The binder covers the exposed edge of a β-strand near the C-terminus of the target, along with a neighbouring patch of hydrophobic side chains. The target is a peptidase S24/S26A/S26B/S26C domain-containing protein from a Legionellales bacterium, possibly just one domain of it, and the binder is a 75-residue minibinder.

Target sequence: MSDSVNEVPFLALIGNSTVNSAIEYVETSVDVSDNAFAVKAENDAFEPVISKDCTLIVEPNAELKEQSFAVIEHGGKQGIYFVKQNDAQEYIVTSNFVDNQYSKLMDESTIKGMVVQVKRLLDQ

Starting binder: MAKKKVKITLNFDFKNKKVTIEEVKEAVKAAEEKVKKEKEKGNEPKVVLNYSLGDKLKEIKEFLAYIRARLKKAQ

Folding the sequences together gives this model.
């Protein structure tokens, strides 16, 4: 039986906003598990790939891969990170494309999921 | 008279397909034509861009820059 869904719930990123909102759903055009969710990109740190206010579809069951985006929880804060591997095959992450300051992904960090789709409105 | 907000959606699968610049240009041209037609009807077209993310971010950045430049001017 297919487990793919056409909609995922919006969840707020912890640490960037305090949101007490009704559950919203977002359509997806990719196959995702029923654990998938959407988050809003709250800044332009990853322009032009991820723009401020675009919707990110996040898949918890996807494998961590270099050259990809993930939602990562560390120290009680969740954020969007870009993931690479260093020469030692260790995963390193950055929170922006501007200064590209990478940190080693620590064992106490929790990967909430990988970004598999971006939805953005092209206006203005 | 009520203006209708019309979504014009572009979908790109950068993860599972080899997307070429020619395909991007064709999709953008089609979207531009749809935007023009909806404006002529007095509607408010909105362009929505959906794309999967694979490991070809350099190409995706270039394609997104092209798409944004063309369709932002059209709207």

The binder's second strand pairs with the target's backbone between V116 and L122. Its second helix lies alongside, reaching from the target's F69 and F82, past P48 and V49, to the chain's end. Every structure here is model-generated, and every effect on binding is predicted from those structures rather than measured. Replacements are always in the binder, and each step starts from the running best.

## Step 1: positions 49 and 57

We change L to W at both positions 49 and 57. In the binder's strand, L49 pairs with the backbone of target R120 and rests against R120 and L122; in its helix, L57 touches target F69 and F82. The design ranks far worse, and the starting sequence stays.

W49 keeps the old contacts, while W57 extends to target V49 and F97 and hydrogen-bonds to Q67. Binder K61 loses touch with target V49. The large rings may crowd the interface, though neither can be blamed alone.

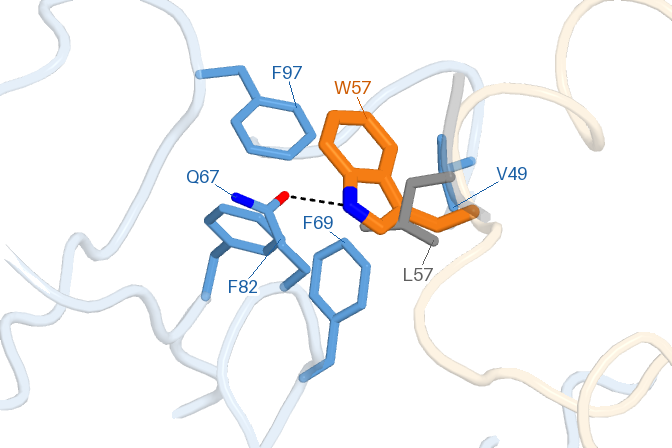
L to W at position 57 near target V49, Q67, F69, F82 and F97, with the old side chain gray, the new one orange and the target blue. Throughout, dashed lines are the polar contacts of just the one model drawn; some don't hold up in repeat predictions, and the text doesn't count them.

## Step 2: position 52

Next is S to D at position 52, a strand residue that only grazes target V30, V116 and Q117. The modelled interface deteriorates, so serine stays.

D52 still brushes V116 and Q117, but no longer V30. A carboxylate is probably unwelcome beside valines with no positive partner, and aspartate is also a poor strand former.

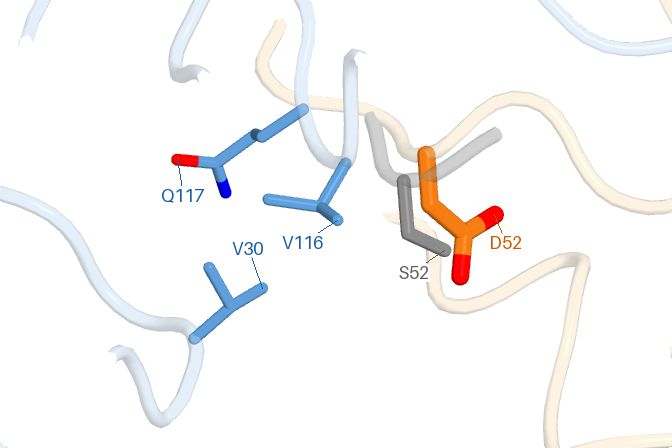
S to D at position 52, with target V30, V116 and Q117.

## Step 3: positions 67 and 71

Two helix replacements come together, I to E at position 67 and L to F at position 71. I67 has a glancing contact with target L122, and L71 sits against it. This variant is predicted to bind much more weakly and is dropped.

Neither new residue holds a steady contact with the target, although binder L64 now meets target P48. Losing the nonpolar cover over L122 may contribute, as may a disturbance of the helix's own packing.

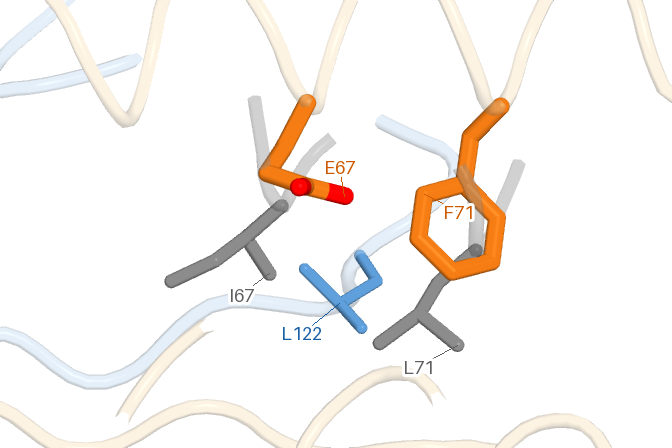
L to F at position 71 and I to E at position 67 near target L122, with the old binder laid onto the new pose.

## Step 4: positions 47 and 51

In the strand, we change V to N at position 47 and Y to F at position 51. V47 pairs with and leans on target L122. Y51 pairs with target V118, touches V118 and R120, and hydrogen-bonds to the backbone of target V49. The pair ranks worse and is set aside.

Strand pairing survives, and N47 still touches L122, now with a polar amide. F51 lies against target V49 and V118 but lacks the hydroxyl for the bond to V49. Either change could account for the loss.

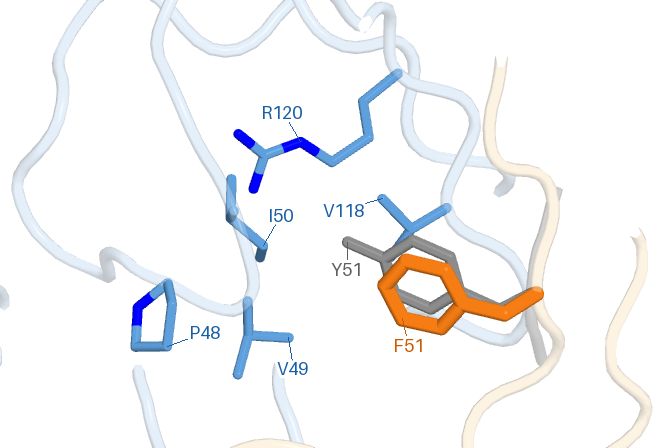
Y to F at position 51, with target P48, V49, I50, V118 and R120.

## Step 5: positions 50 and 53

Here the replacements are N to D at position 50 and L to R at position 53. N50 hydrogen-bonds to target K119. L53, in the loop after the strand, pairs with target V116 and nestles against V115 and V118. The design ranks far below the running best and is discarded.

The model cannot place this binder reliably, so there are no new contacts to read. Putting a charge among the valines is a plausible cause, but the aspartate's share is unknown.

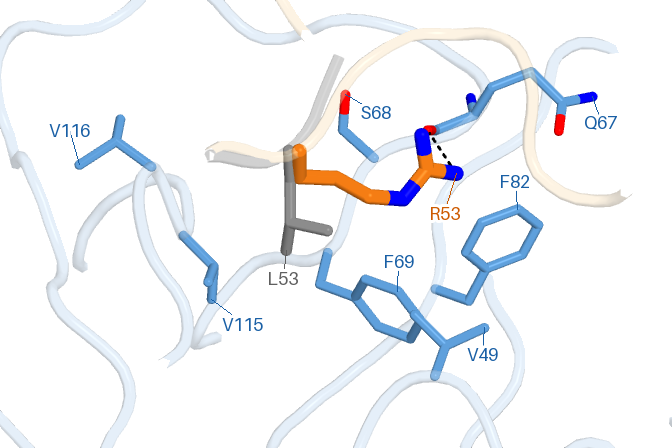
L to R at position 53, with target V49, F69, F82, V115 and V116.

## Step 6: position 68

We change R to I at position 68 in the helix. The arginine forms a salt bridge with target E47 but also lies close to the positive R120. The modelled interface improves, and this becomes the running best.

I68 settles against target R120 and L122. Binder L49 and Y51 stop packing against R120, L71 leaves L122, and K72 now sits near R120's charge. Apparently, nonpolar contact with the leucine and the arginine's aliphatic stem, with no repulsion from position 68, outweighs the salt bridge.

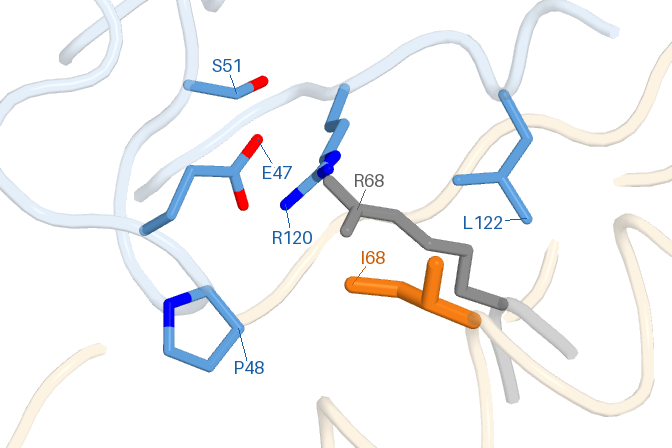
R to I at position 68, with target E47, P48, R120 and L122.

## Step 7: position 51

This step changes Y to L at position 51, where tyrosine lies against target V118 and hydrogen-bonds to the backbone of target V49. Binding is predicted to weaken, and Y51 is retained.

L51 keeps only the backbone pairing with V118, and binder L71 takes over from I68 on target L122. As with the earlier phenylalanine, the bond to V49 is gone, which suggests that the hydroxyl matters, perhaps along with the ring that positions it.

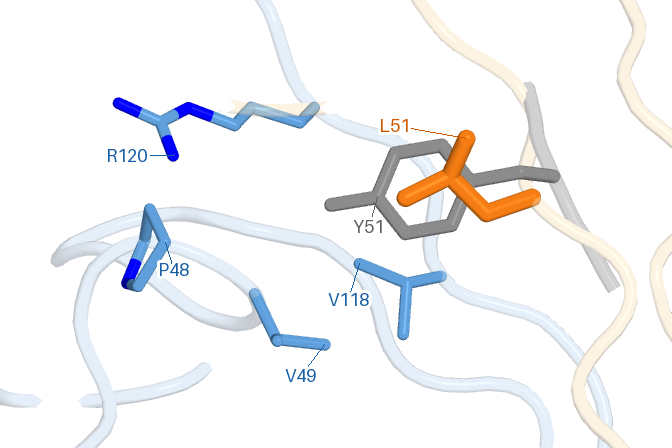
Y to L at position 51, with target P48, V49, V118 and R120.

## Step 8: positions 50 and 53

Now we try N to W at position 50 and L to A at position 53. The asparagine bonds to target K119, and the leucine contacts V115, V116 and V118. The result ranks worse and is not carried forward.

W50 spreads over target T28, S29, Q117 and K119, while A53 touches only F69. Binder N11 and D55 gain hydrogen bonds to target S29 and Q67, respectively. These additions may not repay the lost leucine contacts and K119 bond, though the two replacements cannot be separated.

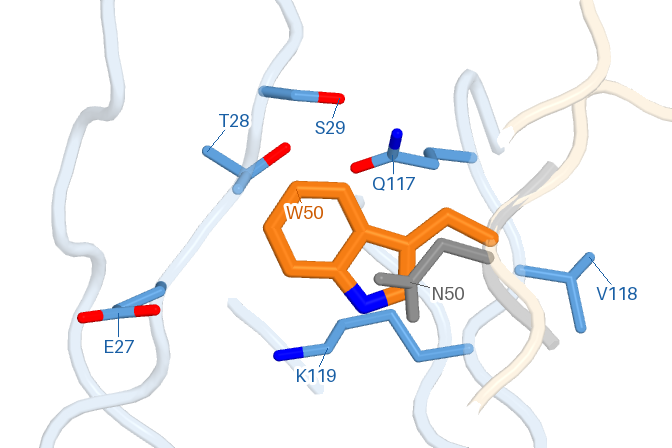
N to W at position 50, with target T28, S29, Q117 and K119.

## Step 9: positions 46 and 49

The strand receives K to W at position 46 and L to K at position 49. K46 skims target L121, while L49 pairs with R120 and touches L122. Predicted binding is far weaker, leaving the running best unchanged.

No dependable pose emerges. A lysine beside target R120 could bring repulsion where there was nonpolar contact, but the tryptophan may also contribute.

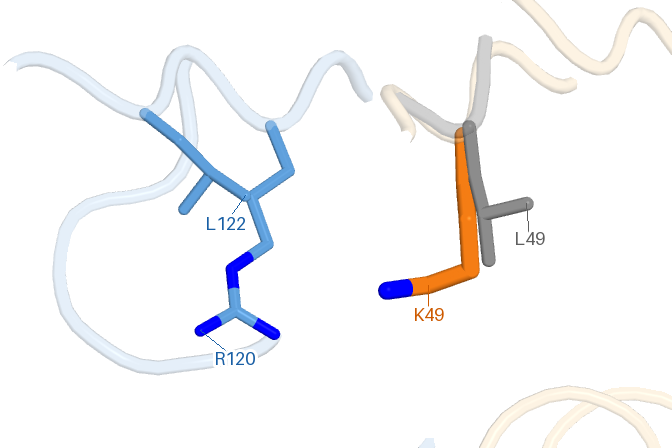
L to K at position 49, with target R120 and L122.

## Step 10: position 61

We change K to R at position 61, a helix residue lying across target P48, V49 and F97. The ranking is essentially unchanged, and lysine stays.

R61 touches the same residues. Both side chains offer a long aliphatic stem, which probably matters more here than the shape of the charged tip.

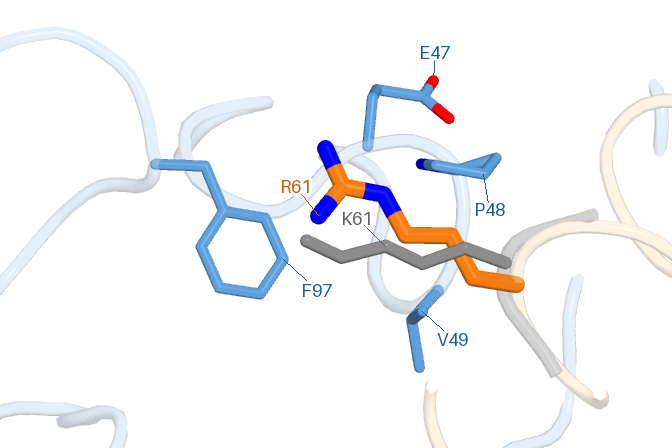
K to R at position 61, with target E47, P48, V49 and F97.

## Step 11: position 48

The replacement is V to D at position 48, in the strand, at the fringe of target R120 and L121. The modelled interface holds about level, so valine is kept.

D48 is just as peripheral and forms no salt bridge with R120, which may explain the indifference. Binder L71 again displaces I68 on target L122.

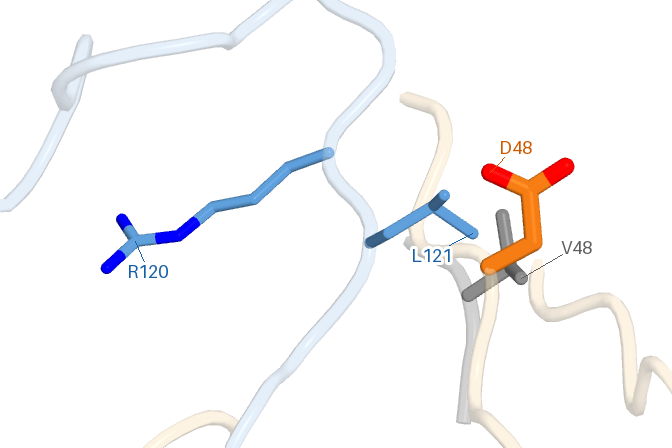
V to D at position 48, with target R120 and L121.

## Step 12: position 49

We change L to M at position 49, whose leucine pairs with target R120 and rests on L122. Predicted binding is about the same, and the running best stands.

M49 preserves both interactions. Binder Y51 regains target R120, L71 regains L122, and K72 is no longer near R120's charge. A flexible nonpolar side chain of similar size seems an adequate substitute.

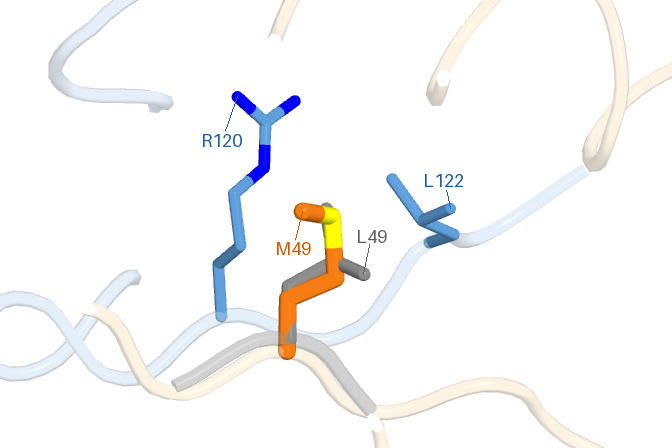
L to M at position 49, with target R120 and L122.

## Step 13: position 65

In the helix comes A to K at position 65, where alanine hardly reaches target P48. The variant ranks alongside the running best and is not adopted.

K65 does lie against P48. The gain is perhaps too marginal to offset restraining a flexible side chain.

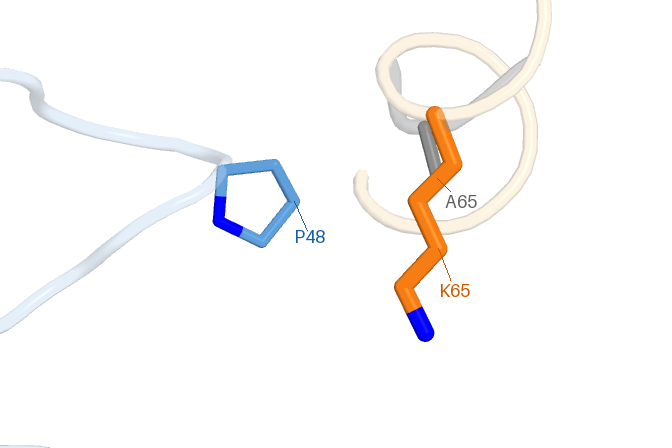
A to K at position 65, with target P48.

## Step 14: position 57

We change L to A at position 57. In the running best, this leucine touches target V49, F69, F82 and F97. The ranking hardly moves, and leucine remains.

A57 touches only F69, while binder D55 picks up target K65. The contacts do not explain why so much packing can go at no evident cost.

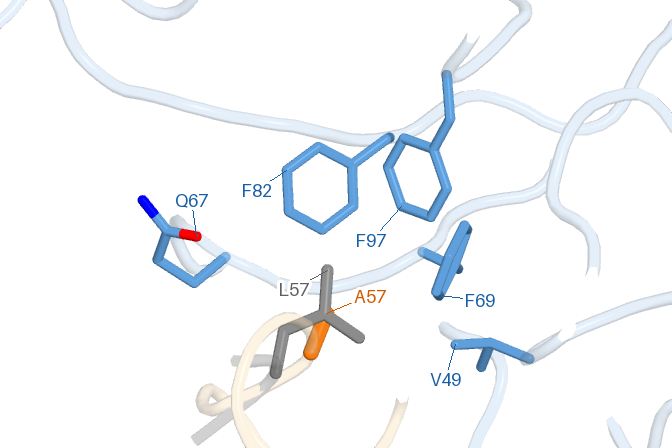
L to A at position 57, with target V49, Q67, F69, F82 and F97.

## Step 15: position 49

This time it is L to F at position 49, the strand residue paired with target R120 and touching L122. The modelled interface deteriorates, and L49 is kept.

F49 packs against both R120 and L122. However, binder L64 loses target V49, and binder Q75 trades its hydrogen bond to the backbone of L122 for one to D123. A rigid ring may push the helix aside, consistent with the earlier tryptophan variant and with methionine being tolerated.

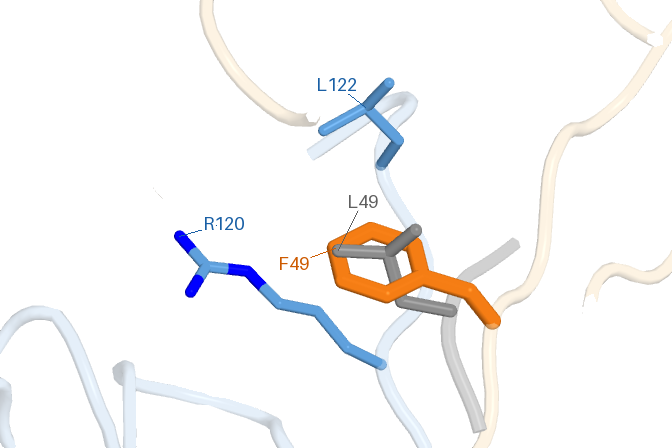
L to F at position 49, with target R120 and L122.

## Step 16: positions 46 and 68

We combine K to I at position 46 with I to Y at position 68. K46 only brushes target L121, and I68 sits against R120 and L122. The combination ranks worse and is left behind.

I46 now packs against L121. Y68 keeps the isoleucine's partners and adds a hydrogen bond to R120, and binder L71 returns to L122. These apparent gains do not explain the decline, which could come from either replacement.

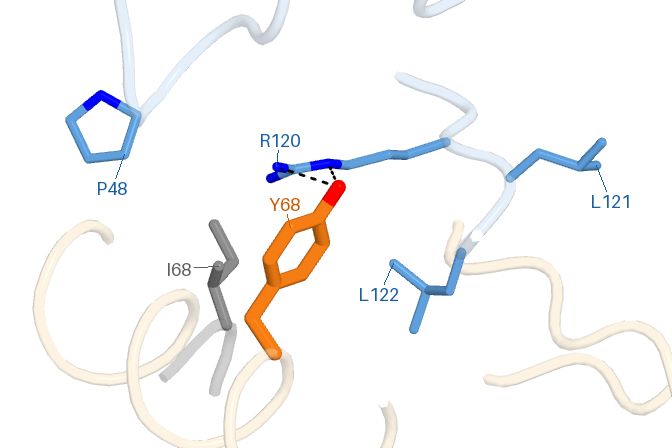
I to Y at position 68, with target P48, R120, L121 and L122.

## Step 17: positions 52 and 57

The replacements are S to V at position 52 and L to I at position 57. S52 grazes target V30, V116 and Q117, and L57 touches V49, F69, F82 and F97. The design is predicted to bind more tightly and becomes the running best.

V52 packs against target V30, I57 shifts to Q67 and F82, and binder N50 moves its hydrogen bond from target K119 to Q117. Valine favors strands and offers V30 a nonpolar partner, in contrast to the earlier aspartate. Still, neither replacement is tested alone, so the credit belongs to the pair.

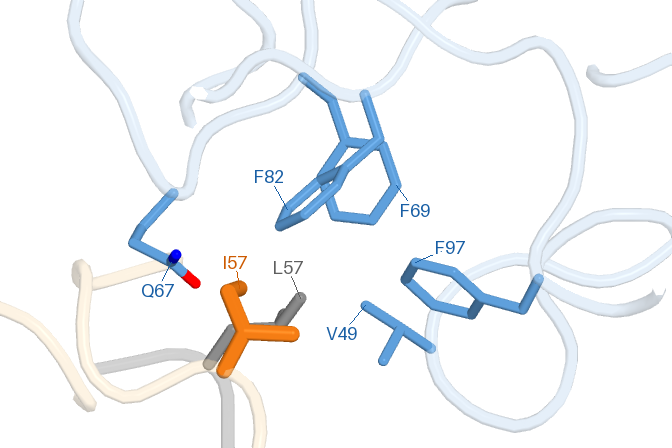
L to I at position 57, with target V49, Q67, F69, F82 and F97.

## The resulting design

The overall best carries S to V at position 52, L to I at position 57 and R to I at position 68. It ranks far better than the start, and its interface is predicted with confidence.

Final binder: MAKKKVKITLNFDFKNKKVTIEEVKEAVKAAEEKVKKEKEKGNEPKVVLNYVLGDKIKEIKEFLAYIIARLKKAQ

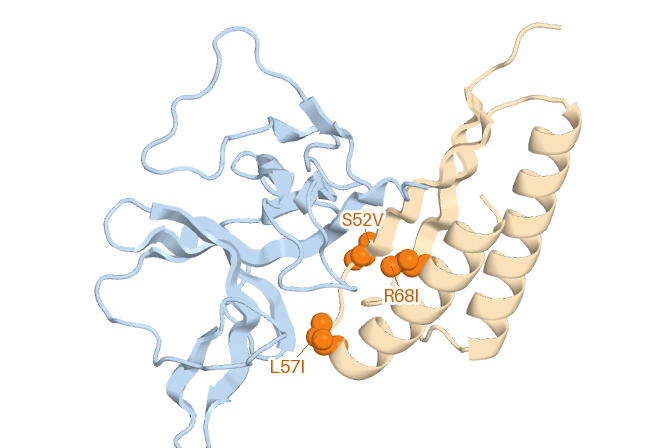
The whole final complex, with the target pale blue, the binder pale orange and the side chains that differ from the start as orange spheres.

## What this target wants from a binder

The predictions favor a paired strand in which binder positions 47, 49, 51 and 53 hydrogen-bond to the backbones of target L122, R120, V118 and V116, respectively. Position 49 suits leucine or methionine, and position 51 suits tyrosine, whose hydroxyl can reach the backbone of target V49. The best model also has V47 against target L122, N50 bonded to Q117, V52 against V30, and L53 among F69, V115 and V118, though those choices rest on paired replacements.

On the helix, the clearest preference is for isoleucine over arginine at position 68, against target R120 and L122. Position 61 takes either lysine or arginine across target P48 and F97, with binder L64 covering P48 and V49. Position 57 carries isoleucine but also tolerates alanine, and positions 48 and 65 accept the charges tried.

The predictions argue against phenylalanine at position 49, leucine at 51 and aspartate at 52. Less certainly, they disfavor tryptophan at 49 or 57 and charges at 49, 53 or 67. Added contacts alone are a poor guide, since several variants with bulkier side chains touch more of the target yet rank worse.